# Designing a minibinder against Cmr5

The target is the CRISPR type III-B/RAMP module-associated protein Cmr5 from Thermoanaerobacteraceae.

Target sequence: MSDRESIKTTANDRAKFAYECVKKVCENQDEEFRKNYKSYSKKLMAMIKINGFGATLAFMKGSFQKKGGKAYKELYNNIDTWLKLRSCPVSSFYNNAEGRDMVEKVLSLESDSYRVITKEVMEFINWIRRFAEGMIMDD

Starting binder sequence: GQEEKIKLVEMLRKEAEESQKIGITLHLYNDEDPDLAGKTLAQRKKELAELTAEFNEGLSKALEQILKSN

The predicted pose of the binder on its target:
Amino acid sequence: MSDRESIKTTANDRAKFAYECVKKVCENQDEEFRKNYKSYSKKLMAMIKINGFGATLAFMKGSFQKKGGKAYKELYNNIDTWLKLRSCPVSSFYNNAEGRDMVEKVLSLESDSYRVITKEVMEFINWIRRFAEGMIMDD
Amino acid sequence: GQEEKIKLVEMLRKEAEESQKIGITLHLYNDEDPDLAGKTLAQRKKELAELTAEFNEGLSKALEQILKSN
């Protein structure tokens, strides 16, 4: 496939996986979980842009045990899973990165790789936010 | 070990501090952000201050958890 076709295929797969992530959340019977997931997905874009990707991941992980933490854990796992998938353009270096957890793996990356993975996650989270807005209903 | 945890915590603190130096201003003036469209600068400043305070508190607690983990 040409580089242009590969880029289009990756963009389609990014959106498709984001859709599946949000669809799974919609099927969860816990209304508070669904509302928190939607709310947090809107905040993540700003957090990453303002505070940095690695710091945002640490913030999310630190929130797992707090009220609403299930939604942060779901978003954290959605990002980690996307980065591991073969269709994700950064998966080769993400899967080989040192560290057992996403925060450690991301912080182990060289500066150029860190910038590329941050951009990839921003594009993925933007799809999550868009699907959550359209698919998770406010009451 | 403890030394690796301290290094990780220092990297995360530094990243947040360095990112915020530029990111706060870029966010305030991002007129193309749909979450900011139609908001005054005063509204944006208030919301950003609240968001940043929440983030800094949450990050500080998360970093303490890393240092105390077994």

All structures and binding outcomes here are computer predictions, not measurements.

## Step 1: Phe55Trp

What does a larger aromatic ring do at position 55, in the binder's second helix?

Phe55Trp is predicted to weaken binding sharply, so the starting sequence remains the working design. Phe55 lies against the target's Met47, Asn51, Ala55, Thr56 and Phe59. Tryptophan trades Ala55 and Thr56 for Ala46 and Ile50, while binder Ser19 loses its hydrogen bonds to the target backbone. The bigger ring probably cannot fit without disturbing its neighbours.

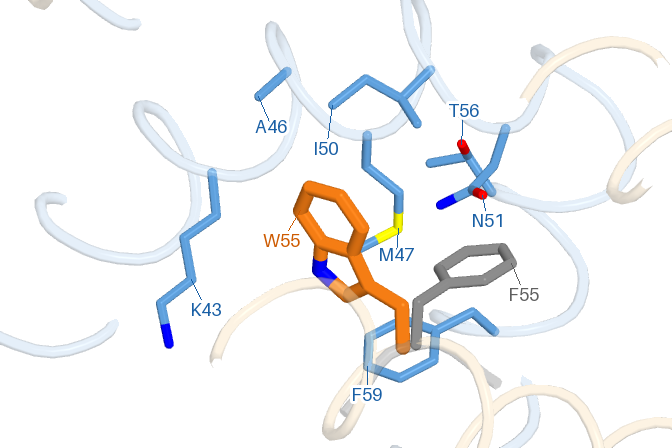
Phe55Trp, with the old side chain in gray, the new one in orange and target residues, including Met47, Asn51 and Phe59, in blue. Each close-up shows one of several predicted models, with close polar atoms joined by dashes; a bond that most other predictions lack is treated as absent in the text.

## Step 2: Leu12Pro

How does proline fare at position 12, in the binder's first helix?

Leu12Pro ranks far lower and is dropped. Leucine fills a mostly nonpolar patch formed by the target's Gly54, Ala58, Val103 and Leu107, whereas proline reaches only Ala55 and Leu107. Proline also lacks the backbone NH that a helix uses for hydrogen bonding, so helix strain is a likely cause.

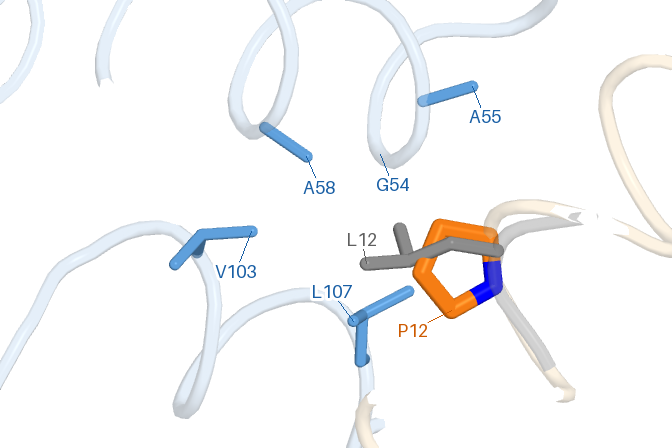
Leu12Pro beside target Gly54, Ala55, Ala58, Val103 and Leu107.

## Step 3: Leu12Phe

What if the same position becomes aromatic?

Leu12Phe comes out far behind in the prediction, and leucine stays. The ring meets the same target residues as leucine, but binder Glu15 loses its hold on target Gly54, and binder Gln20 no longer nestles against target Asn51. These shifts suggest that a broad, rigid ring changes how the first helix sits.

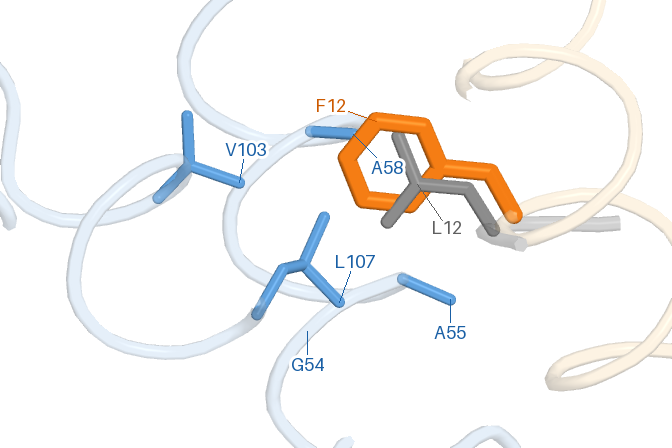
Leu12Phe among target Gly54, Ala55, Ala58, Val103 and Leu107.

## Step 4: Leu12Met

How does a flexible, unbranched side chain compare there?

Leu12Met is predicted to diminish binding greatly and is set aside. Methionine keeps the target's Ala58, Val103 and Leu107 and loses only Gly54, too small a change to explain the result. The site may prefer a compact, branched side chain, which has less freedom to lose on binding.

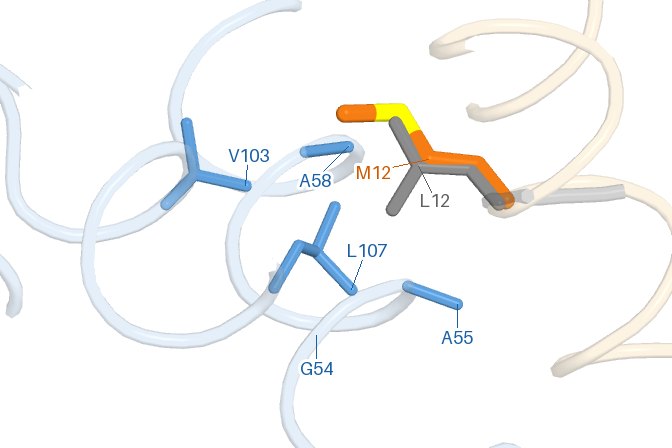
Leu12Met with target Gly54, Ala55, Ala58, Val103 and Leu107.

## Step 5: Gln20Asn

What happens when the amide side chain at position 20 of the first helix is shortened by one carbon?

Gln20Asn is predicted to be very harmful, so glutamine is retained. Asparagine preserves the backbone hydrogen bond with target Ile50 and still hydrogen bonds to target Asn51, but loses glutamine's close packing against both. The extra length seems to matter, and new contacts from binder Leu51 and Glu54 do not make up for it.

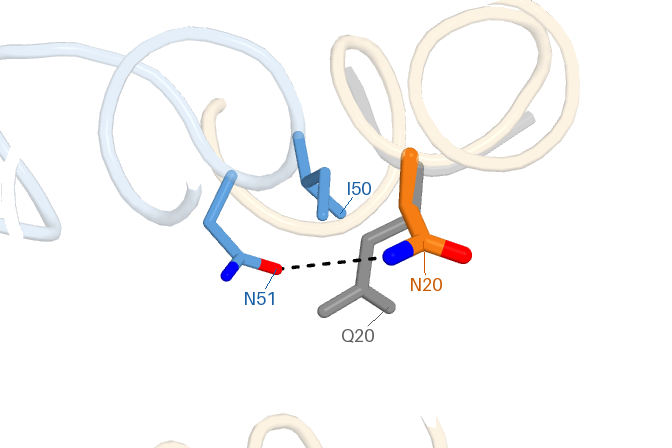
Gln20Asn next to target Ile50 and Asn51.

## Step 6: His27Phe

What comes of exchanging a polar ring for a nonpolar one at position 27 of the first helix?

His27Phe is predicted to boost binding greatly and joins the working design. Both rings rest on target Ile50, whose hydrocarbon side chain plausibly suits phenylalanine better.

Other contacts shift too. Asp33 and Asp35 in the binder's loop gain salt bridges to target Lys49, and binder Leu51 meets target Lys43. Meanwhile binder Leu12 lets go of target Gly54, and binder Phe55 of target Met47 and Thr56. The benefit may come from both the nonpolar match and the new charge pairing.

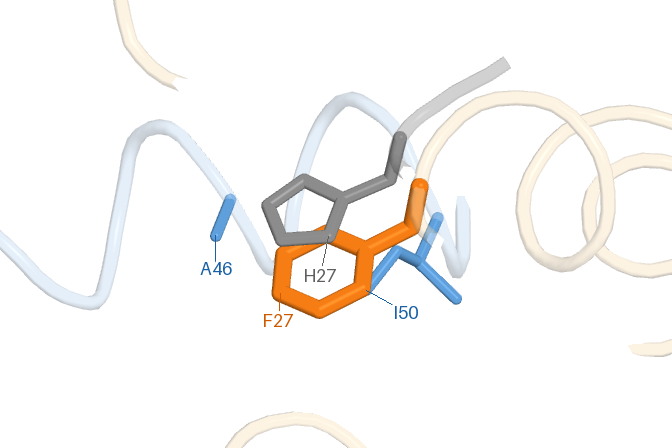
His27Phe beside target Ala46 and Ile50.

## Step 7: Ser19Leu

How does the first helix respond to leucine in place of serine at position 19?

With Ser19Leu the design ranks far lower, and serine stays. Ser19 touches target Asn51 and hydrogen bonds to the backbone of Ile50 and Gly52. Leucine lies against Asn51 and Gly52 without those bonds, and binder Leu12 slips off target Val103. Its bulk may be hard to accommodate so near the target backbone, though this step alone cannot separate size from lost bonding.

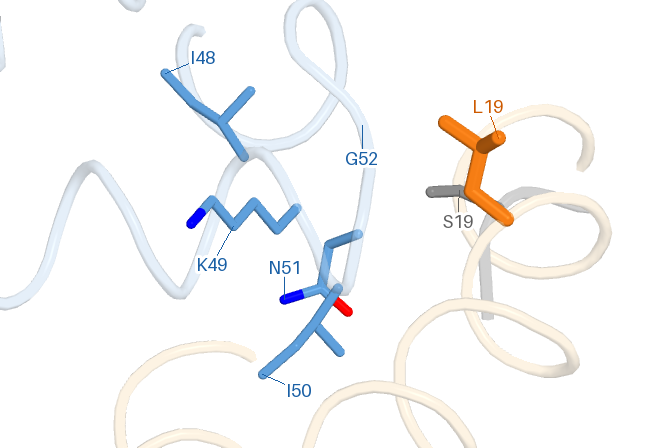
Ser19Leu alongside the target stretch from Ile48 to Gly52.

## Step 8: Phe27Ile

What does a branched aliphatic side chain do at binder position 27?

Phe27Ile is predicted to weaken binding severely, so Phe27 is kept. Isoleucine still touches target Ile50 and adds Lys49, but the salt bridge from binder Asp35 to Lys49 disappears. Binder Leu51 and Glu54 also lose their packing with target Lys43 and Met47, respectively. Nonpolar character alone appears insufficient, and the ring's shape may help align the surrounding interface.

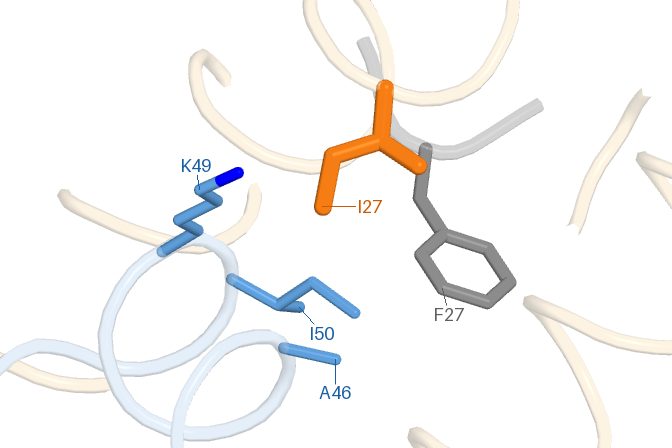
Phe27Ile near target Ala46, Lys49 and Ile50.

## Step 9: Asp35Trp

What follows when a large aromatic replaces the acid at position 35, in the binder's loop?

Asp35Trp falls far behind in the prediction and is discarded. Aspartate forms salt bridges with the target's Lys49 and Arg129, while tryptophan settles against Lys43 and Ala46. Binder Glu54 also loses its hydrogen bond to target Tyr72. The new packing is probably a poor exchange for a negative charge beside this positive patch.

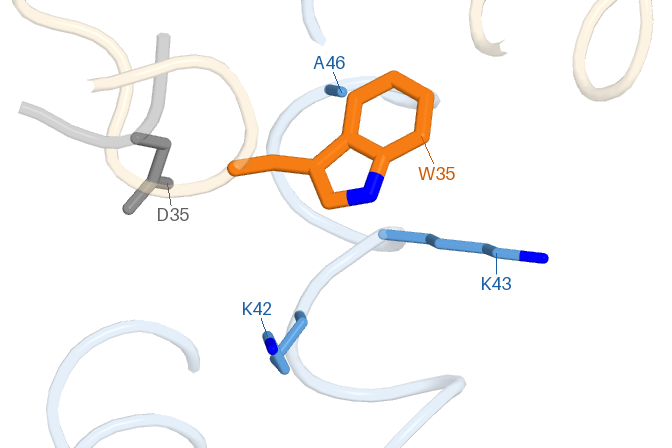
Asp35Trp with target Lys42, Lys43 and Ala46, the old binder overlaid on the new pose.

## Step 10: Ile24Val

Does trimming a carbon from position 24 of the first helix make a difference?

Ile24Val is predicted to be harmless but no real help, and the working design is unchanged. Either side chain only grazes target Ile50, so there is presumably little contact to lose.

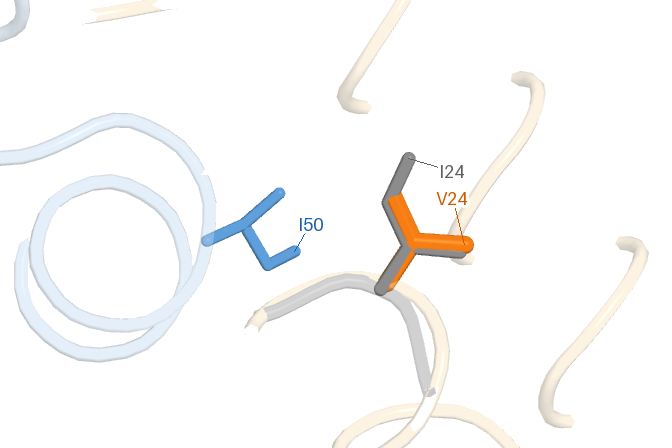
Ile24Val next to target Ile50.

## Step 11: Leu59Phe

What does an aromatic ring do at position 59, in the binder's second helix?

Leu59Phe is predicted to strengthen binding and is carried forward with His27Phe. Leucine only brushes the target's Ala55, Ala58 and Phe59, whereas the new ring sits firmly against both alanines. Their small methyl side chains likely leave room that a larger nonpolar group can fill.

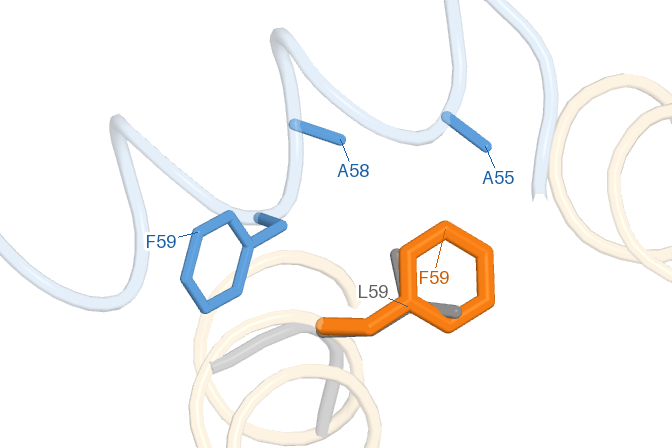
Binder Leu59Phe with the target's Ala55, Ala58 and Phe59.

## Step 12: Ser19Thr

How does threonine compare with serine at binder position 19?

Ser19Thr ranks about level with the working design, which keeps serine. Like leucine in step 7, threonine touches target Asn51 and Gly52 and loses the hydrogen bonds to the backbone of Ile50 and Gly52. Those bonds therefore seem dispensable, making size the better explanation for leucine's result.

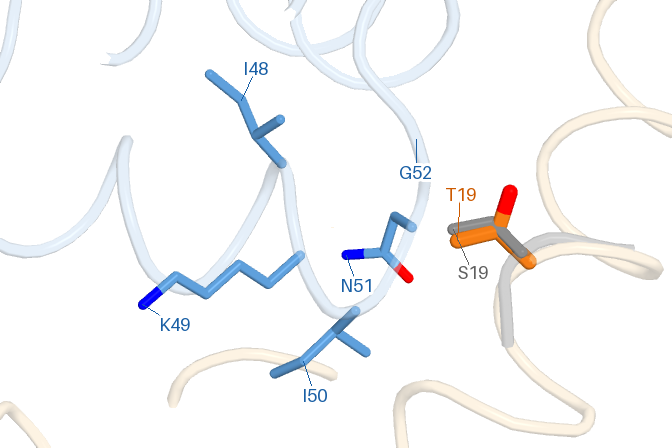
Ser19Thr alongside target residues Ile48 through Gly52.

## Step 13: Leu12Ile

What if the side chain at binder position 12 branches closer to the backbone?

Leu12Ile comes out roughly even in the prediction and is not adopted. Isoleucine holds on to target Ala58 and Leu107 but loses Val103, while binder Phe55 regains target Met47. This fits a preference for compact, branched aliphatic residues, although proline, phenylalanine and methionine were tried on an earlier working design.

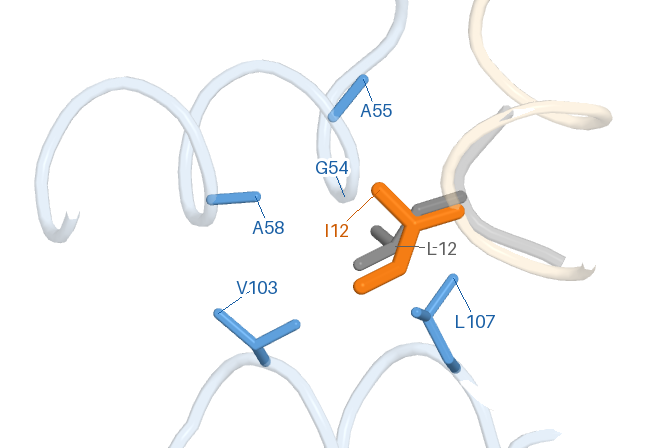
Leu12Ile amid target Gly54, Ala55, Ala58, Val103 and Leu107.

## Step 14: Glu15Ala

What is the effect of cutting glutamate back to alanine at position 15 of the first helix?

Glu15Ala is predicted to leave binding about the same, and glutamate stays. Glu15 lies against the target's Gly52, Gly54 and Tyr114, hydrogen bonding to Tyr114 and to the backbone of Gly54 and Ala55. Alanine gives all this up and merely skims Asn51, while binder Phe55 picks up target Met47. The contacts do not explain why so much can go at so little cost.

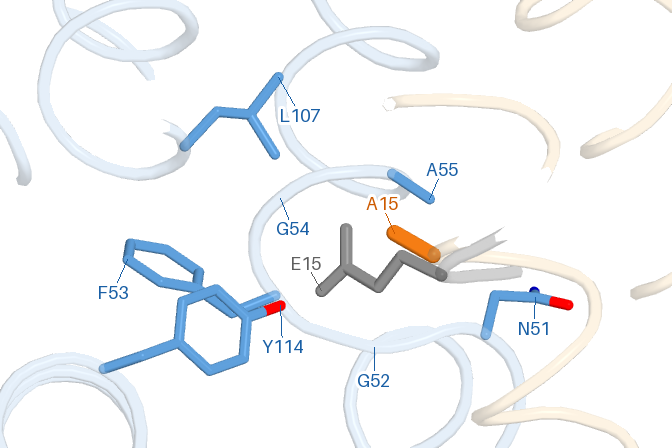
Glu15Ala with target Asn51 through Ala55, Leu107 and Tyr114.

## Step 15: Gly58Glu

What happens when position 58 of the second helix acquires a charged side chain?

Gly58Glu is predicted to diminish binding and is left out. Glycine makes only glancing contact with the target's Ala58, Phe59, Gly62 and Ser63, whereas glutamate presses against Phe59, Ser63 and Lys66 without forming a salt bridge. Among other shifts, binder Lys61 loses target Gly62 and binder Gln20 loses its packing with target Asn51. The helices may approach too closely here for a long, charged residue.

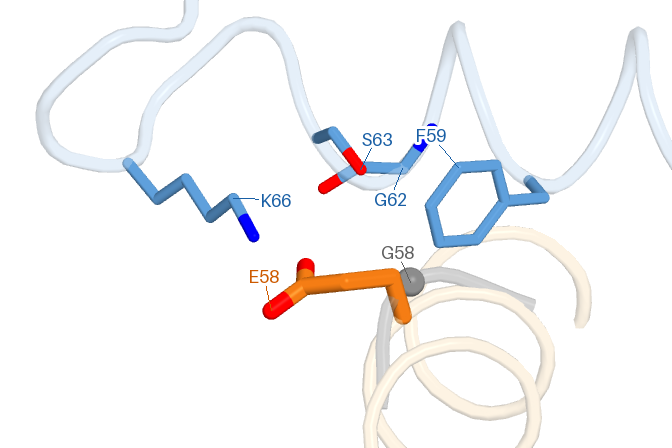
Gly58Glu opposite target Phe59, Gly62, Ser63 and Lys66.

## Step 16: Ala62Gly

Does removing the methyl group at position 62 of the second helix matter?

Ala62Gly ranks about the same, so alanine is retained. Alanine rests against target Ala58, while glycine scarcely reaches Ala58 and Gly62. Gains elsewhere, including a hydrogen bond from binder Gln65 to the backbone of target Lys61, may offset that small loss.

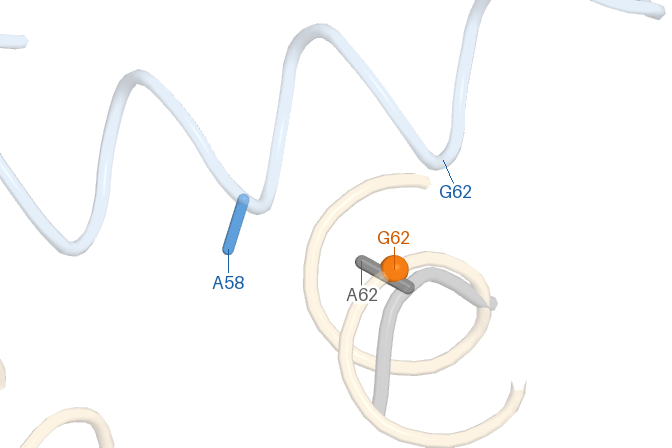
Ala62Gly near target Ala58 and Gly62.

## The design with His27Phe + Leu59Phe

The best design overall carries His27Phe + Leu59Phe. It ranks far higher than the starting sequence, and its interface is predicted with confidence.

Final binder sequence: GQEEKIKLVEMLRKEAEESQKIGITLFLYNDEDPDLAGKTLAQRKKELAELTAEFNEGFSKALEQILKSN

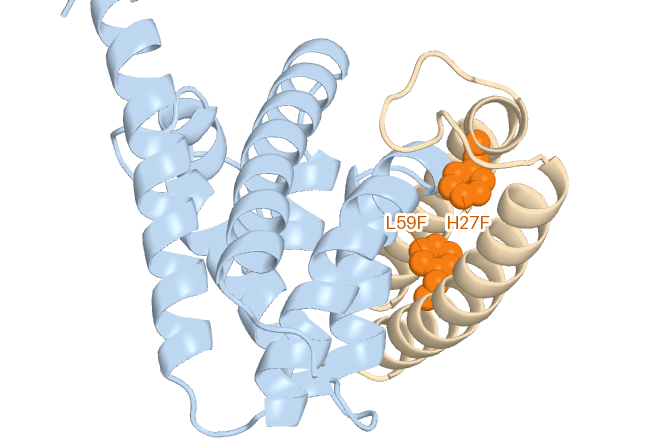
The whole final complex, with the target in pale blue, the binder in pale orange and the His27Phe + Leu59Phe side chains as orange spheres.

## What Cmr5 wants from a binder

The predictions favor nonpolar side chains of well-matched shape on both binder helices. In the first, that means leucine or isoleucine at position 12, against target Ala58 and Leu107, and phenylalanine at 27, against target Ile50. In the second, it means phenylalanine at 55, beside target Asn51, Ala55 and Phe59, and at 59, over target Ala55 and Ala58.

Around these anchors, they favor a small residue such as serine or threonine at binder position 19, glutamine's reach at 20 and glycine over glutamate at 58. In the binder's loop, they favor aspartate at 35, facing target Lys49 and Arg129. Binder positions 15, 24 and 62 each tolerate a smaller residue when changed singly.

The predictions argue against extra bulk at binder positions 19 and 55, proline, phenylalanine or methionine at 12, a shorter amide at 20, histidine or isoleucine at 27, and trading the charge at 35 for tryptophan.